Client: What surface of the target does this antibody cover?

Consultant: The target is muconolactone Delta-isomerase from Actinomycetota. The Fv lies along a helix of mixed charged and nonpolar residues, reaching over the following loop to a neighbouring strand and helix. All structures and binding outcomes here are computed, not measured.

Client: The target sequence is: MDFLVEFAVTLPPGMRLPERRALLARERTRGLELREAGILDRIWRLPGRNANVGVWTVPDTEALHEAVTSLPLWPYAEVSVTALAPHPLERDPAVE

The starting design is: VH: QVQLVQSGAEVKKPGASVKVSCKASGYLDPLLAMHWVRQAPGQGLEWMGRINARFNIKKYAPRLQDRVTMTRDTSTSTVYMELSSLRSEDTAVYYCARFSFGEGAYWGQGTTVTVSS VL: DVVMTQSPLSLPVTLGQPASISCKSSQSVVDQGENTYLNWFQQRPGQSPRRLIYWASTRDSGVPDRFSGSGSGTDFTLKISRVEAEDVGVYYCMQPLQTPRTFGQGTRLEIK

How do they meet?

Consultant: Numbering runs sequentially along each chain, and binder residues carry VH or VL. The VH CDR3 loop faces target Glu33 and Glu36, while VH Phe55 rests against target Ile39, Val58, Pro59 and Ala63. Salt bridges join VH Asp29, VH Arg54 and VL Arg101 to target Arg30, Glu66 and Glu36, respectively.

Client: What does VH p.Phe101Tyr/p.Gly102Ser do?

Consultant: The modelled interaction gets much stronger, and this becomes the working design. VH Phe101 offers only packing, whereas tyrosine also hydrogen-bonds to target Glu36 and, through its backbone, Glu33. VH Ser102 replaces a glancing glycine contact with backbone and side-chain hydrogen bonds to Glu33. Hydroxyls plausibly suit these carboxylates, though the edits share the credit.

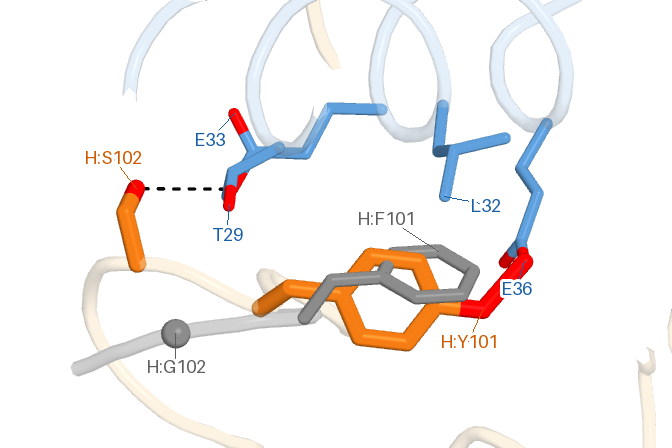
VH p.Phe101Tyr/p.Gly102Ser near target Glu33 and Glu36, with old side chains gray, new ones orange and target residues blue. Dashes in these pictures mark polar contacts in a single prediction; some don't hold up in repeat predictions, and the text doesn't count them.

Client: And VH p.Leu31Pro/p.Ser100Pro?

Consultant: This design is predicted to bind far worse and is dropped. VH Leu31 normally touches target Leu34, Glu66 and Ala67, and VH Ser100 hydrogen-bonds to target Glu33. With the prolines, the complex cannot be placed reliably, so new contacts are unknown. Their rigid backbones may distort the loops.

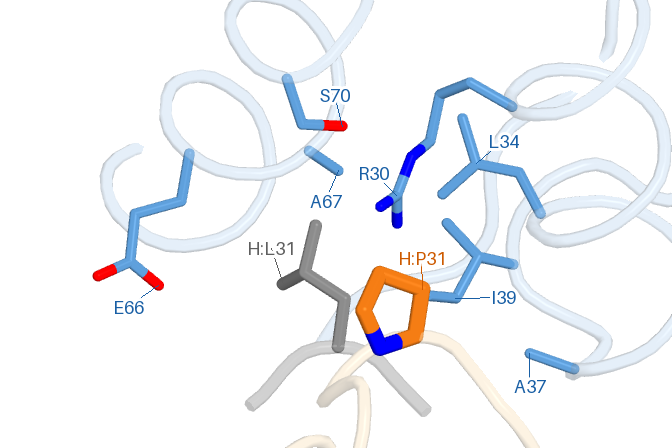
VH p.Leu31Pro with target Leu34, Glu66 and Ala67.

Client: What about VL p.Asp31Ser/p.Tyr37Leu?

Consultant: Predicted binding is about the same, so the working design stays. Serine gives up the salt bridge from VL Asp31 to target Arg35. Leucine retains the tyrosine's contact with target Leu32 but not Glu36. Neither lost contact appears essential.

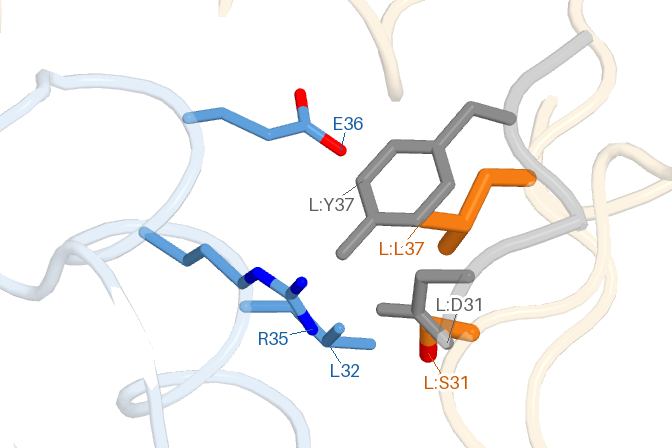
VL p.Asp31Ser/p.Tyr37Leu beside target Leu32, Arg35 and Glu36.

Client: How does VH p.Asp29Ser/p.Arg54Gly with VL p.Arg101Gln fare?

Consultant: It is expected to be a weaker binder and is set aside. The salt bridges to target Arg30, Glu66 and Glu36 all disappear. Serine and glycine find no lasting partner, and glutamine only grazes Glu36. Lost charge pairing is a likely cause, but no single bridge can be blamed.

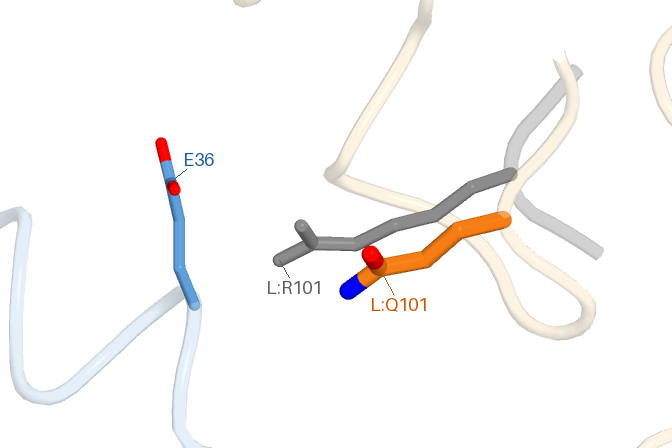
VL p.Arg101Gln beside target Glu36.

Client: What happens with VH p.Leu31Trp/p.Asn52Leu?

Consultant: The modelled interaction gets much weaker, so neither edit stays. Tryptophan retains the contacts of VH Leu31 and adds target Ile39. VH Leu52 presses against target Ala37 and Ile39, where asparagine hardly reaches. Meanwhile VH Phe55 loses Ile39, suggesting that the added bulk crowds this patch.

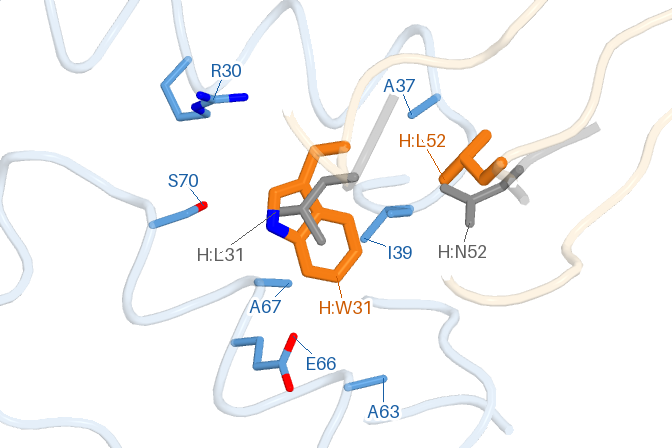
VH p.Leu31Trp/p.Asn52Leu around target Ala37, Ile39 and Glu66.

Client: And VH p.Tyr101Leu alone?

Consultant: It is predicted to bind worse, and tyrosine stays. Leucine keeps the backbone hydrogen bond to target Glu33 and touches Thr29, but loses both packing and hydrogen bonding with Glu36. Some neighbouring contacts go too. The position seems to want more than hydrophobic bulk.

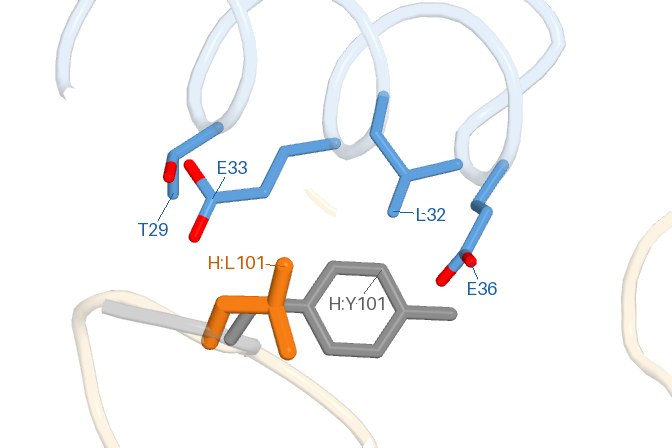
VH p.Tyr101Leu with target Thr29, Glu33 and Glu36.

Client: What of VH p.Arg50Thr/p.Tyr101His?

Consultant: A weaker binder is expected, so the pair is left out. Threonine loses the faint contacts of VH Arg50. Histidine preserves the tyrosine's hydrogen bonds but not its packing against target Glu36, which also loses its salt bridge to VL Arg101. The smaller ring may fill this site less well.

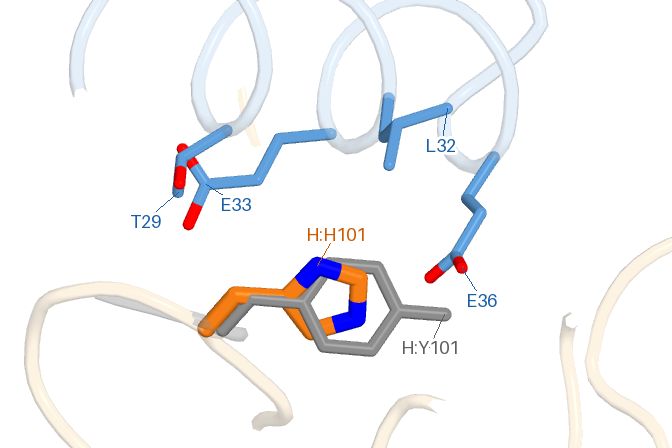
VH p.Tyr101His near target Glu33 and Glu36.

Client: And VH p.Arg50Gln/p.Tyr101Arg with VL p.Tyr37Asn?

Consultant: The modelled interaction weakens, and the working design stands. VH Gln50 gains a hydrogen bond to the backbone of target Glu36, and VH Arg101 forms a salt bridge with its side chain. However, VL Arg101 loses its own bridge, and the packing of both tyrosines fades. The new polar contacts apparently fail to compensate.

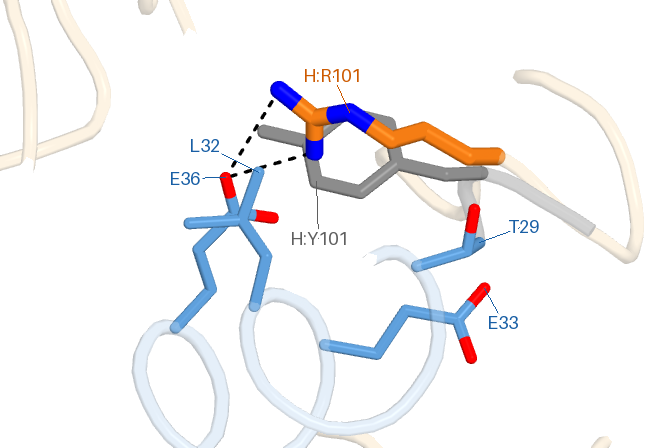
VH p.Tyr101Arg near target Leu32, Glu33 and Glu36.

Client: What does VH p.Ile57Met do?

Consultant: It is predicted to bind better and joins the working design. Isoleucine touches target Pro59, while methionine also reaches target Thr57 on the strand. A longer, flexible nonpolar side chain probably follows this surface more closely.

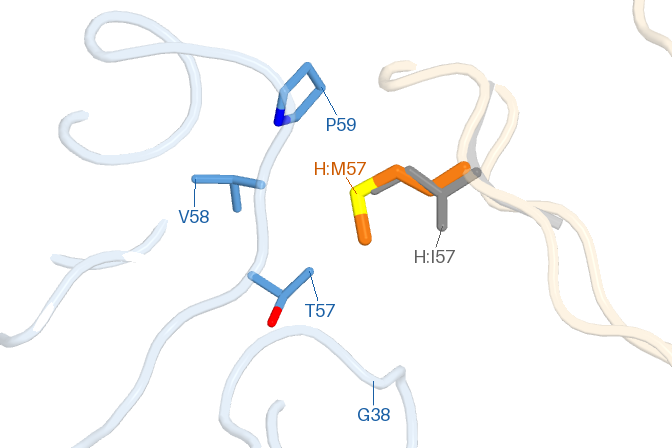
VH p.Ile57Met beside target Thr57, Val58 and Pro59.

Client: How about VH p.Leu32Lys?

Consultant: This is expected to be a weaker binder, so leucine remains. Lysine keeps the packing against target Glu33 and adds a salt bridge, but brings its positive charge near target Arg30. That repulsion, with packing lost at VH Arg54 and VL Tyr37, may outweigh the gain.

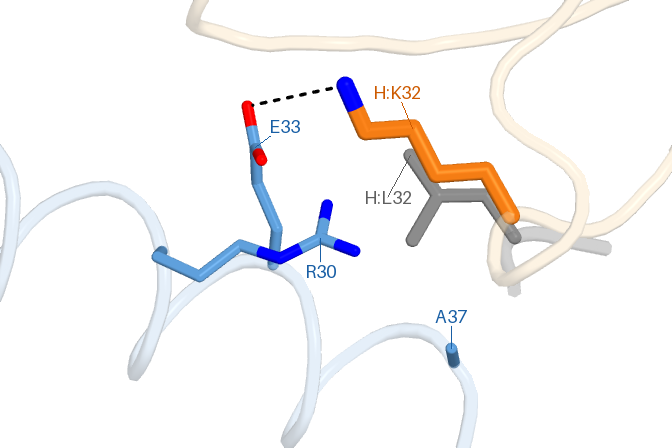
VH p.Leu32Lys near target Arg30 and Glu33.

Client: And VL p.Asn35Asp/p.Pro96Asn?

Consultant: The modelled interaction is essentially unchanged, and neither edit is kept. At VL position 35, a hydrogen bond to target Arg28 becomes a salt bridge. At VL position 96, packing against target Glu36 becomes a hydrogen bond, while VL Arg101 loses its bond to that residue's backbone. These look like even trades.

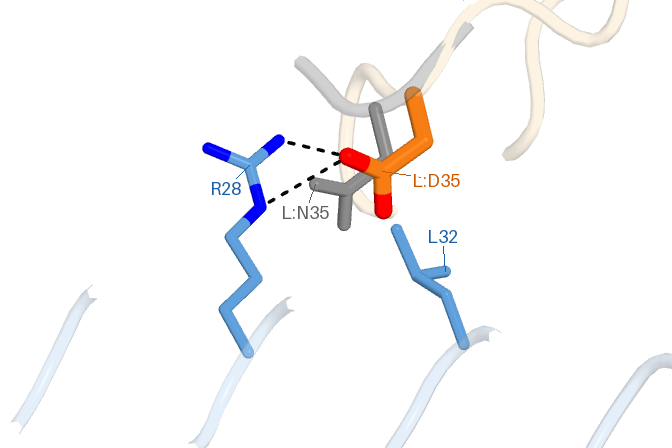
VL p.Asn35Asp with target Arg28 and Leu32.

Client: What comes of VH p.Asp29Thr/p.Phe55Leu/p.Met57Asp?

Consultant: The design is predicted to bind much worse and is discarded. Threonine forfeits the salt bridge to target Arg30. Leucine covers only target Ile39 and Pro59 from the phenylalanine's broad patch, and aspartate loses the methionine's contacts. Reduced nonpolar coverage plausibly contributes, despite some new contacts nearby.

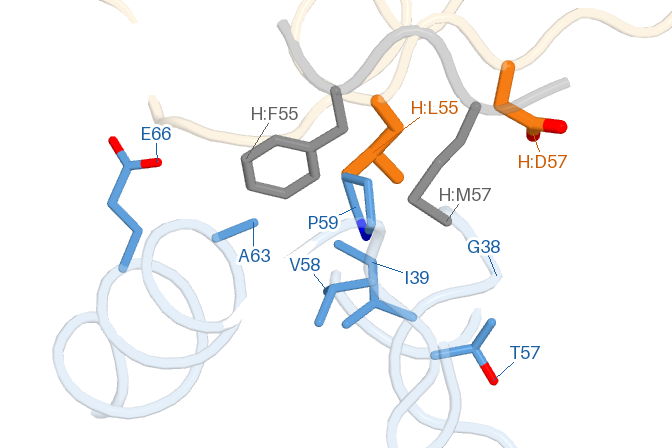
VH p.Phe55Leu/p.Met57Asp with target Ile39, Thr57, Val58 and Pro59.

Client: What about VL p.Asp31Tyr/p.Tyr37Leu/p.Arg101Phe?

Consultant: The modelled interaction gets stronger, and all three edits enter the working design. VL Tyr31 trades a salt bridge for packing against target Leu32 and Arg35, and VL Leu37 still touches Leu32. VL Phe101 merely brushes target Glu36, giving up the arginine's bonds. However, VH Arg50 now hydrogen-bonds to the backbone of Glu36, and VL Gln32 to that of target Ile43. These gains may outweigh the lost bridges, but no edit is isolated.

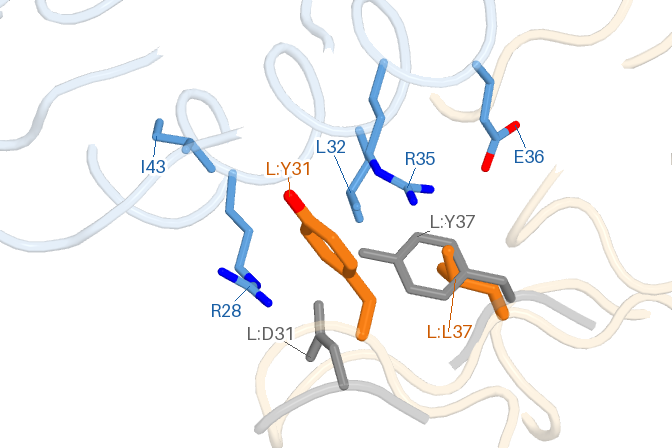
VL p.Asp31Tyr/p.Tyr37Leu near target Leu32, Arg35 and Ile43.

Client: And VL p.Gln32Trp?

Consultant: Predicted binding holds about level, so glutamine stays. Its hydrogen bond to the backbone of target Ile43 gives way to tryptophan packing against the same residue, with no evident benefit.

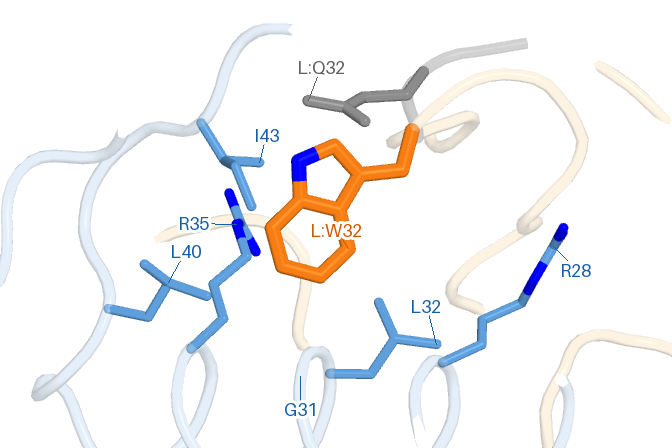
VL p.Gln32Trp near target Arg28, Arg35 and Ile43.

Client: How does VH p.Leu32Ile compare?

Consultant: It is expected to bind about equally well and is not adopted. Both isomers rest against target Glu33, so the branching seems to matter little.

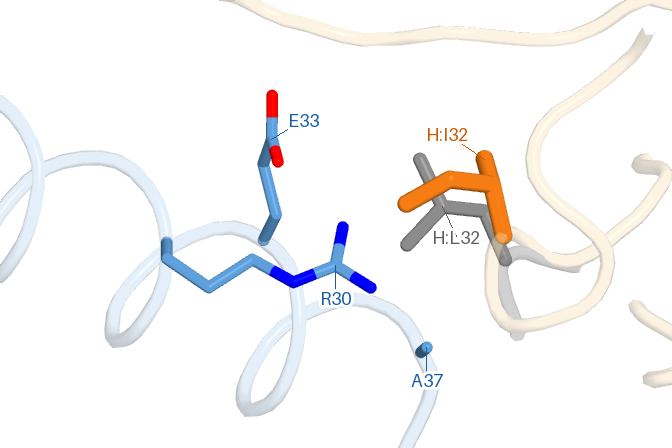
VH p.Leu32Ile with target Arg30, Glu33 and Ala37.

Client: What about VL p.Gln32Gly/p.Thr36Ile?

Consultant: There is no clear change in the modelled interaction, and the working design stands. Glycine loses the hydrogen bond to target Ile43, and VL position 36 makes no lasting contact either way. Some packing elsewhere also goes, so the contacts do not explain this tolerance.

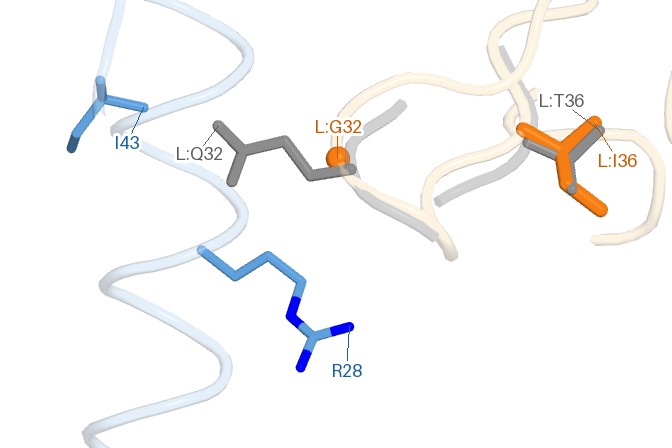
VL p.Gln32Gly/p.Thr36Ile with target Arg28 and Ile43.

Client: Which design is best overall?

Consultant: The one with VH p.Ile57Met/p.Phe101Tyr/p.Gly102Ser and VL p.Asp31Tyr/p.Tyr37Leu/p.Arg101Phe. It is predicted to bind far better than the start, with a confidently modelled interface.

Its sequence is: VH: QVQLVQSGAEVKKPGASVKVSCKASGYLDPLLAMHWVRQAPGQGLEWMGRINARFNMKKYAPRLQDRVTMTRDTSTSTVYMELSSLRSEDTAVYYCARFSYSEGAYWGQGTTVTVSS VL: DVVMTQSPLSLPVTLGQPASISCKSSQSVVYQGENTLLNWFQQRPGQSPRRLIYWASTRDSGVPDRFSGSGSGTDFTLKISRVEAEDVGVYYCMQPLQTPFTFGQGTRLEIK

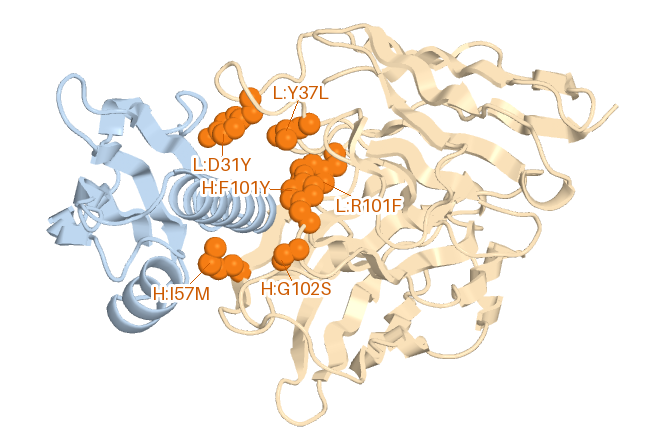
The whole final complex, with the target pale blue, the binder pale orange and side chains that differ from the start as orange spheres.

Client: So what does this target want from a binder?

Consultant: The predictions favor hydrogen-bond donors around target Glu33 and Glu36: serines at VH 100 and 102, and tyrosine at VH 101, which also supplies packing. Near target Ile39 and Pro59, they favor broad nonpolar coverage from VH Phe55 and VH Met57. Around target Leu32, Arg35 and Glu36, they favor VL Tyr31, Leu37 and Phe101 as a set, while VL 32 tolerates very different sizes.

VH Asp29 and VH Arg54 seem worth retaining opposite target Arg30 and Glu66, though neither is changed alone. VH 32 suits leucine or isoleucine rather than a positive charge near target Arg30. The predictions also argue against paired prolines at VH 31 and 100, combined bulk at VH 31 and 52, and assuming that a new salt bridge makes up for lost packing.